Mutational analysis of a nanobody designed against a DUF5655 domain-containing protein

Target, a DUF5655 domain-containing protein from Actinomycetota: METGRTPEEFFTGHPFALAVFERVLEISRGAAPVAVRVSTSQVALRVRHGFASVWLPGQYLRHPDAEVVVSIALGRHVDSPRFKEVVHPSSKHWIHHLEVRALADLDDEVAGWLREAAERAG

Starting nanobody: EVQLVESGGGLVQAGGSLRLSCAASGFTSRYNFNGWYRQAPGKQRVVVASIFGDGGTKYPDSVKGRFTISRDNAKNTVYLQMNSLKPEDTAVYYCAKGLLGVFDDVHWGQGTQVTVSS

Predicted starting complex, target first:
Amino acid sequence: METGRTPEEFFTGHPFALAVFERVLEISRGAAPVAVRVSTSQVALRVRHGFASVWLPGQYLRHPDAEVVVSIALGRHVDSPRFKEVVHPSSKHWIHHLEVRALADLDDEVAGWLREAAERAG
Amino acid sequence: EVQLVESGGGLVQAGGSLRLSCAASGFTSRYNFNGWYRQAPGKQRVVVASIFGDGGTKYPDSVKGRFTISRDNAKNTVYLQMNSLKPEDTAVYYCAKGLLGVFDDVHWGQGTQVTVSS
Repeated sequence: METGRTPEEFFTGHPFALAVFERVLEISRGAAPVAVRVSTSQVALRVRHGFASVWLPGQYLRHPDAEVVVSIALGRHVDSPRFKEVVHPSSKHWIHHLEVRALADLDDEVAGWLREAAERAG
Repeated sequence: EVQLVESGGGLVQAGGSLRLSCAASGFTSRYNFNGWYRQAPGKQRVVVASIFGDGGTKYPDSVKGRFTISRDNAKNTVYLQMNSLKPEDTAVYYCAKGLLGVFDDVHWGQGTQVTVSS
């Protein structure tokens, strides 16, 4: 459910995760008119539909492997070792979970995936 | 693709116990969750227990200490143990499966009725 929180409020105490979100948004807005939706569980990026989200696995898991995850919805399975996991919850969407440990992880390859996802969502 | 079938509901006296089961198939993920939700007549469906990929659990205060969610991955089955039941727990209970970081992608079972009489 969408909340009244800002992304800054969602990431309170998590300045690295906020920086990751801001970089993901910057990249994605280079490709499409992206709106931001803050829910109880995630900060989602949307055009007509959601295509990416930034969230904190430590809110749920006892022993998260990363502080922040970027999840990217694409219409295809991208076979890359960079993704912790790829799940196929519906016939139209593959969700790619990218564990982010440094801003340098958001490189040109990741930017390409985010742009593809954003353009597909328009 | 994802199938969820609940069982174990019924009529029970206040103070009693029930164990719900959910046969849950489909995808697995470190970032998935299973959950139990309930919906009383005229009310919204609300979460009463969640279990996450690493075994962590969450409960709202209204059931904390009385309800326990567990999962047997070998049997693809999720359980809800409900103790010290109250008339206020009367509802249809739904098993749920979803993914963290995915835009409200939650799959539901058909529900099982739990009725707690005073």

The site spans several target strands and their neighboring loops and helix. On one side, target Trp55, Tyr60 and Leu61 form a hydrophobic patch that meets nanobody Tyr31 (CDR1), Phe52 (CDR2) and Leu100 (CDR3). On the other, target Val87, Pro89 and Ile95 meet nanobody Phe27, Leu99 and Val102. Residues are numbered sequentially along each chain, without an antibody numbering scheme.

All structures and effects on binding are computed estimates, and none has been tested experimentally. Each mutant is made from the best design so far and compared with it.

Gly56Asn appears to improve predicted binding greatly. The CDR2 glycine only grazes target Arg62, whereas asparagine lies against that residue and hydrogen-bonds both to it and to the backbone of target Tyr60. A small polar side chain plausibly suits these available polar groups, outweighing the loss of a backbone hydrogen bond from nanobody Asp54 to target Arg62. The mutation is carried forward.

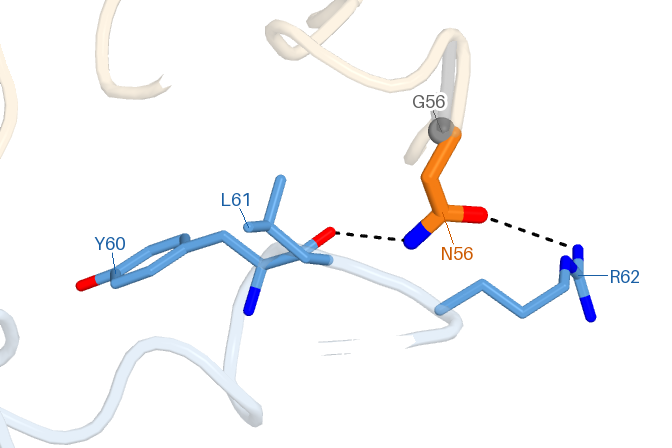
Gly56Asn with target Tyr60, Leu61 and Arg62; close-ups show the old side chain in gray, the new one in orange and target residues in blue. Here and below, any dashes link polar atoms that lie close in one sampled model; the description keeps to bonds found in a majority of the models.

In the Leu100Val mutant, modeled binding is weaker than in the best design so far. Both side chains contact target Trp55 and Tyr60 from CDR3, but the shorter, beta-branched valine probably fits less closely against these rings. Leucine stays.

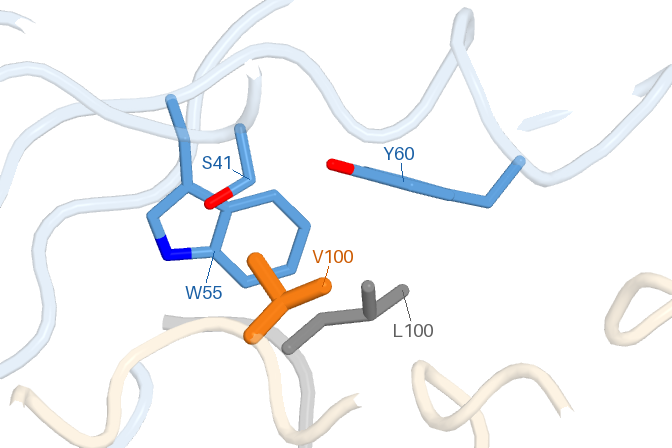
Leu100Val with target Ser41, Trp55 and Tyr60.

Phe52Met is predicted to give a much worse binder. Methionine keeps the CDR2 contact with target Tyr60, although a flexible chain may be a poor substitute for a flat ring. In CDR1, Arg30 loses its salt bridge to target Asp65 along with its proximity to the like-charged target Lys84, and Tyr31 loses contact with target Val69.

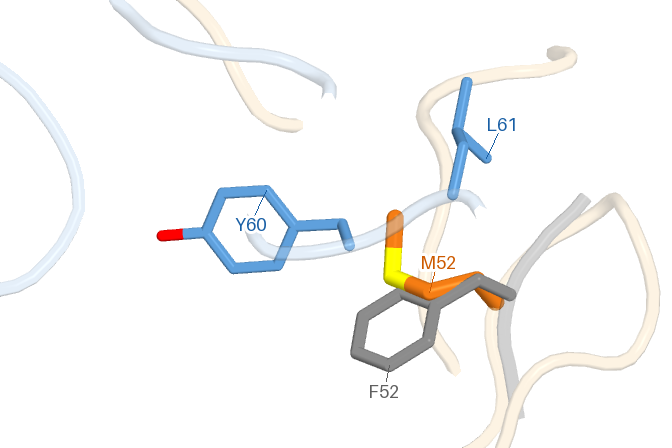
Phe52Met with target Tyr60 and Leu61.

Next is Phe52Met + Phe103Arg, which hurts computed binding severely. Met52 touches target Leu61 as well as Tyr60. In CDR3, Phe103 rests on target Gly50, Phe51, Ala52 and Ala73, while arginine leaves this nonpolar surface and only brushes target Gln42, Ser90 and His93. New contacts from nanobody Val102 to target Ala52 and Ser53 do not compensate. Since Phe52Met is very damaging alone, the cost of the arginine cannot be separated out.

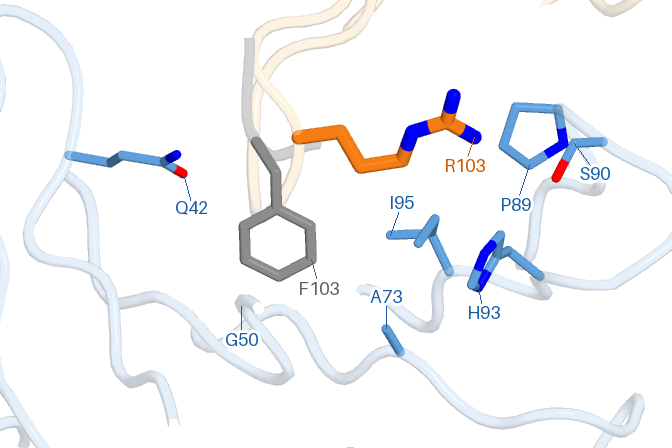
Phe103Arg with target Gln42, Gly50, Ala73, Ser90 and His93 among the surrounding residues.

It would seem that Phe52Val leaves predicted affinity far lower. Valine still reaches target Tyr60 and adds Leu61, while nanobody Tyr31 again loses target Val69. Together with the methionine result, this suggests that hydrophobicity alone is insufficient at position 52.

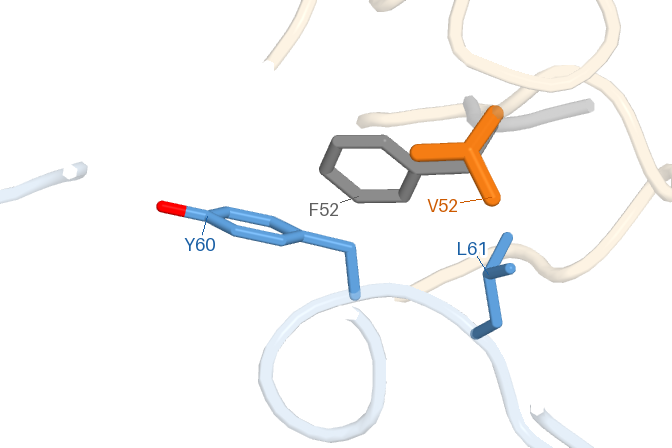
Phe52Val with target Tyr60 and Leu61.

For Phe52Tyr, the computed effect on binding is essentially null. Tyrosine sits against target Tyr60 as phenylalanine does, and its hydroxyl gains no partner. The variants at this position are consistent with a need for an aromatic ring. The best design so far keeps Phe52.

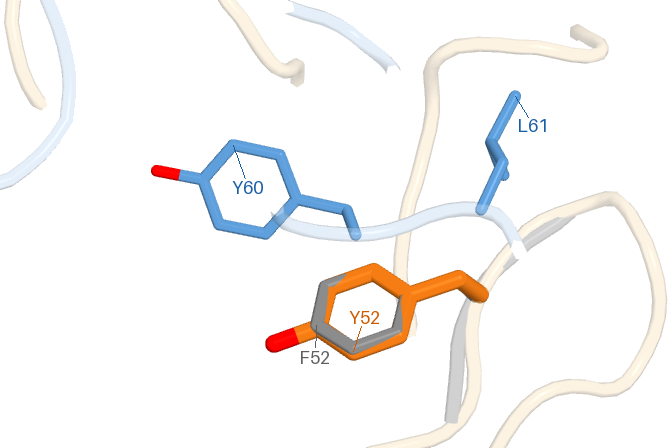
Phe52Tyr with target Tyr60 and Leu61.

Tyr31Asn appears to impair modeled binding sharply. The CDR1 tyrosine nestles among target Trp55, Leu61, Val69 and His97 and hydrogen-bonds to target Glu99. Asparagine cannot be placed reliably in the model, so its contacts are unknown, but it is probably too small and polar to serve the same role.

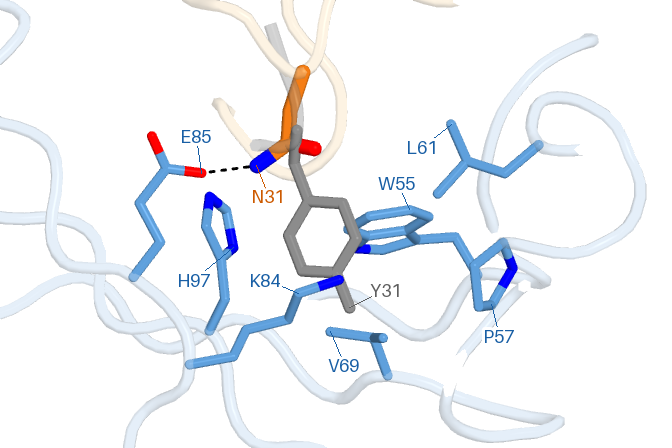
Tyr31Asn with target Trp55, Pro57, Leu61, Val69, Lys84, Glu85 and His97.

In the Val102Tyr mutant, predicted binding is stronger than in the best design so far. Valine at this CDR3 position contacts only target Ile95. Tyrosine retains that contact, extends to target Pro89 and hydrogen-bonds to target Ser90, suggesting that a ring with a polar tip suits the edge of this hydrophobic surface. Nanobody Leu99 also gains contact with target Ile95 and His97, and the backbone of Phe103 hydrogen-bonds to target Gln42. Tyr102 is carried forward with Asn56.

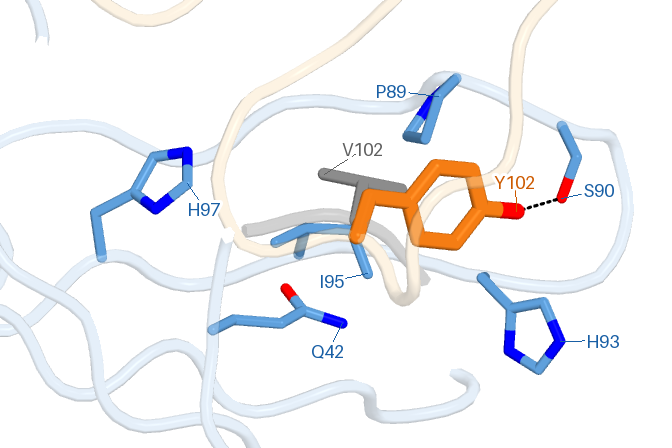
Val102Tyr with target Gln42, Pro89, Ser90, His93, Ile95 and His97.

Asn32Glu + Gly53Glu is expected to give a better binder. Direct contacts do not explain this: before and after mutation, position 32 in CDR1 has no persistent target partner and position 53 in CDR2 merely skims target Leu61. Elsewhere, nanobody His107 gains a hydrogen bond to the backbone of target Pro89, and nanobody Arg30 no longer has its charge close to that of target Lys84. The benefit may be indirect and cannot be assigned to either mutation alone. Both are carried forward.

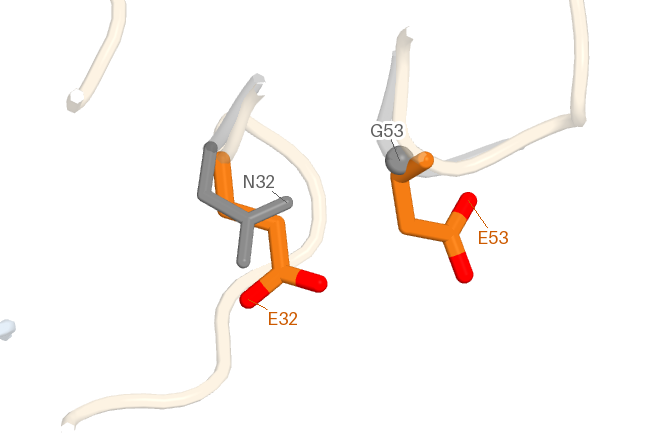
Asn32Glu + Gly53Glu, with no target residue near enough to be drawn.

Leu99Trp + Gly101Gln, both in CDR3, hurts predicted binding badly. Tryptophan keeps leucine's contacts with target Val87 and Pro89 but gives up Ile95 and His97. Glutamine trades glycine's backbone hydrogen bond to target Ser53 for one to the backbone of target Ser41, and lies against Ser41, Gln42 and Trp55. Nanobody Arg30, Tyr31 and Asp54 gain contacts, but Phe27 loses target Val87 and Pro89, and Ser29 loses target Val87. The added bulk may shift how the loops sit, and neither mutation is kept.

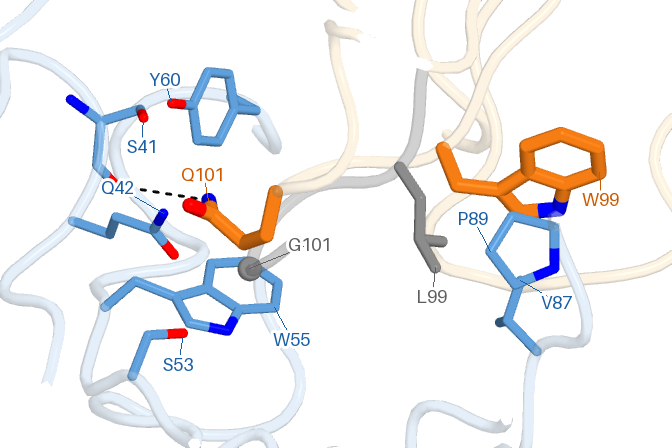
Leu99Trp + Gly101Gln with target Ser41, Gln42, Ser53, Trp55, Tyr60, Val87 and Pro89.

Gly101Ser seems to leave computed affinity much lower. Serine touches target Trp55, but the backbone hydrogen bond to target Ser53 disappears, and nanobody Phe27 and Ser29 lose the same contacts as in the preceding mutant. Even a small side chain thus appears disruptive, perhaps because only glycine permits the necessary close approach or backbone shape.

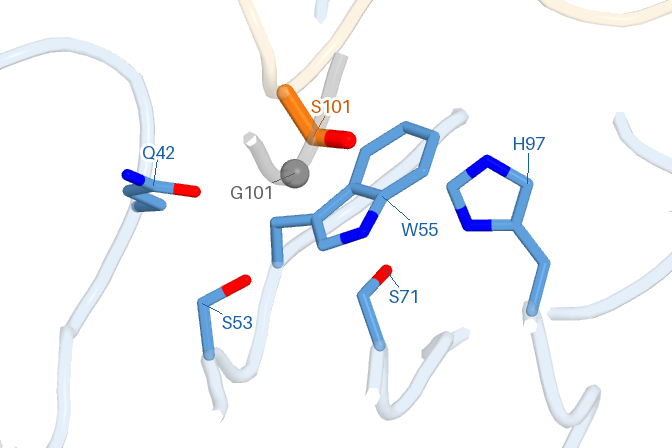
Gly101Ser with target Gln42, Ser53, Trp55, Ser71 and His97.

For Tyr31His + Phe103Ser, the modeled effect on binding is strongly unfavorable. Histidine retains target Trp55 and His97 but loses Leu61, Val69 and the hydrogen bond to Glu99. Serine makes only glancing contact with target Gln42, giving up the backbone hydrogen bond to it and the phenylalanine's coverage of target Gly50 through Ser53 and Ala73. Nanobody Arg30 and Leu99 also lose contacts. Both smaller side chains plausibly contribute, in unknown proportions.

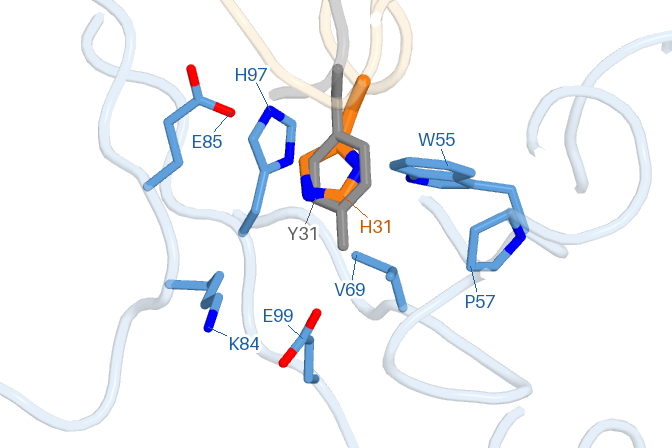
Tyr31His with target Trp55, Pro57, Val69, Lys84, Glu85, His97 and Glu99.

Phe27Trp appears to have no appreciable effect on predicted binding. Either CDR1 ring lies on target Val87 and Pro89, so the larger indole seems to be accommodated without finding new partners. Nanobody Phe103 picks up target Ala44, with no evident benefit. Phe27 is retained.

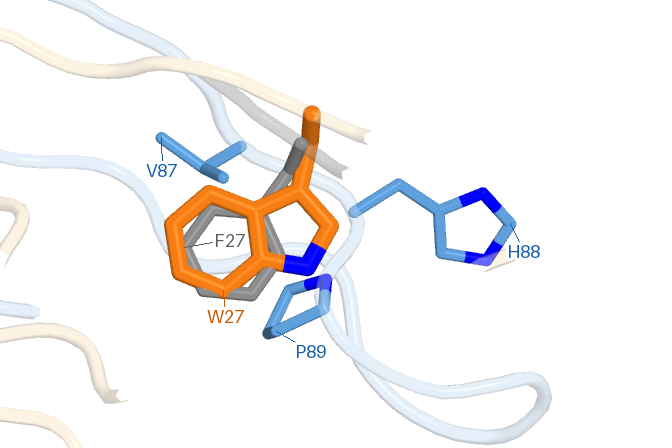
Phe27Trp with target Val87, His88 and Pro89.

In the Tyr31Trp mutant, computed binding is far weaker than in the best design so far. Tryptophan keeps target Trp55, Val69 and His97 and presses against Lys84 and Glu99, but loses Leu61 and the hydrogen bond to Glu99. The adjacent nanobody Arg30 loses its hydrogen bond to the backbone of target His63 and its salt bridge to target Asp65, while Tyr102 loses target His93. With smaller and larger replacements both faring poorly, this pocket probably favors tyrosine's particular size and hydroxyl.

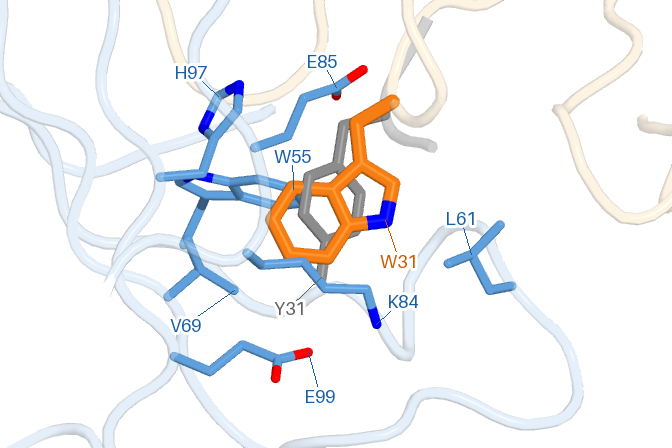
Tyr31Trp with target Trp55, Leu61, Val69, Lys84, Glu85, His97 and Glu99.

His107Arg is predicted to be a roughly neutral change. The CDR3 histidine hydrogen-bonds to the backbone of target Pro89, whereas arginine only just reaches target Ser90. That hydrogen bond therefore seems to contribute little. His107 stays.

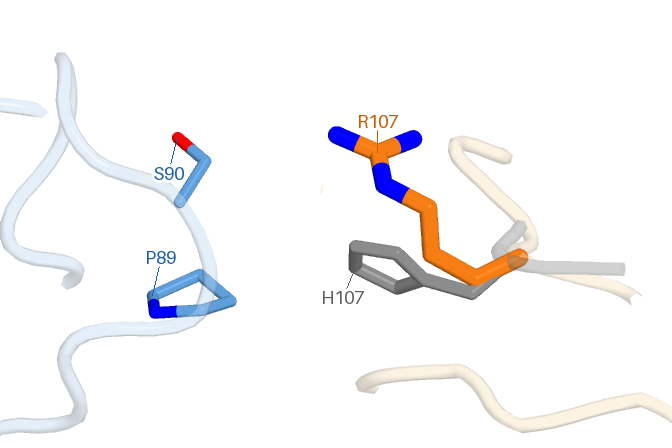
His107Arg with target Pro89 and Ser90.

Next is Asp54Glu + Phe103Tyr, which hurts modeled binding. In CDR2, glutamate loses target Leu61 and a hydrogen bond to the backbone of target Arg62, instead lying along Arg62 and His63 and hydrogen-bonding to the latter. Tyr103 leaves the surface around target Ala52 for Gln42 and Ala44 and loses the backbone hydrogen bond to Gln42, possibly because its hydroxyl fits poorly in the original position. Among other shifts, nanobody Asp104 exchanges hydrogen bonds to target Ser39 and Ser41 for a salt bridge to target Arg46, and Tyr31 loses target Val69. The individual effects are unresolved, and neither mutation is kept.

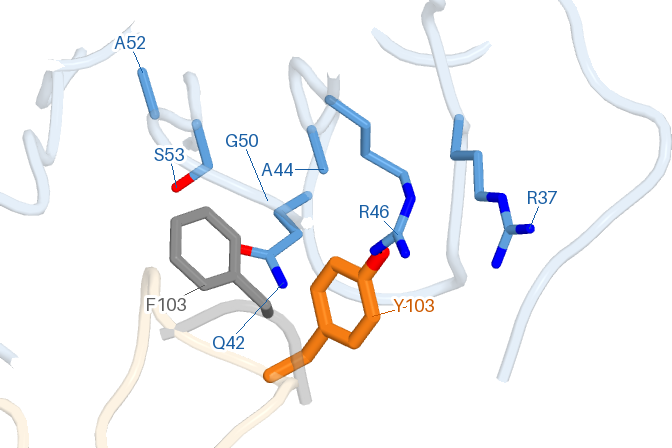
Phe103Tyr with target Arg37, Gln42, Ala44, Arg46, Gly50, Ala52 and Ser53.

The best design overall carries Asn32Glu + Gly53Glu + Gly56Asn + Val102Tyr. It is predicted to bind far better than the starting nanobody, and its interface is modeled with confidence.

Final nanobody: EVQLVESGGGLVQAGGSLRLSCAASGFTSRYEFNGWYRQAPGKQRVVVASIFEDGNTKYPDSVKGRFTISRDNAKNTVYLQMNSLKPEDTAVYYCAKGLLGYFDDVHWGQGTQVTVSS

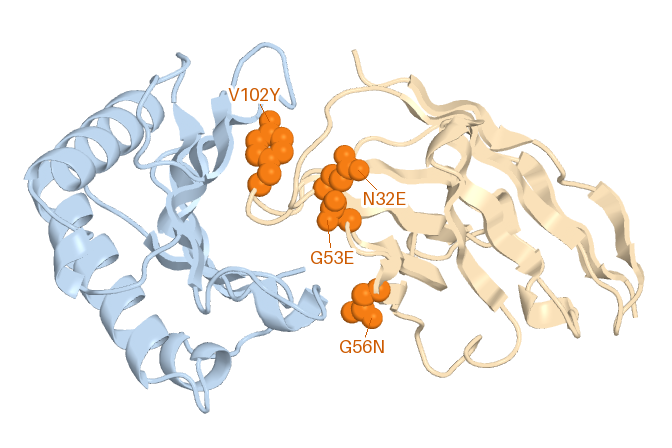
The final complex, with the target in pale blue, the nanobody in pale orange and side chains that differ from the start as orange spheres.

Against this target, the predictions favor a closely fitted hydrophobic core. Nanobody position 31 is best served by tyrosine, which lies beside target Trp55 and hydrogen-bonds to target Glu99. Position 52 calls for phenylalanine or tyrosine against target Tyr60, position 100 for leucine over valine, and position 101 for glycine, whose backbone bonds to target Ser53. Leu99 and Phe103 cover further nonpolar surface and appear worth keeping, although their replacements occur only in double mutants.

Around this core, the predictions favor asparagine at 56, reaching target Tyr60 and Arg62, and tyrosine at 102, combining contact with target Pro89 and Ile95 with a hydrogen bond to Ser90. Glutamates at 32 and 53 are favored as a pair, for unclear reasons, while tryptophan at 27 and arginine at 107 are tolerated. The changes to avoid are a nonaromatic residue at 52, a smaller or larger residue at 31 and a side chain at 101, even when the replacement makes new contacts of its own.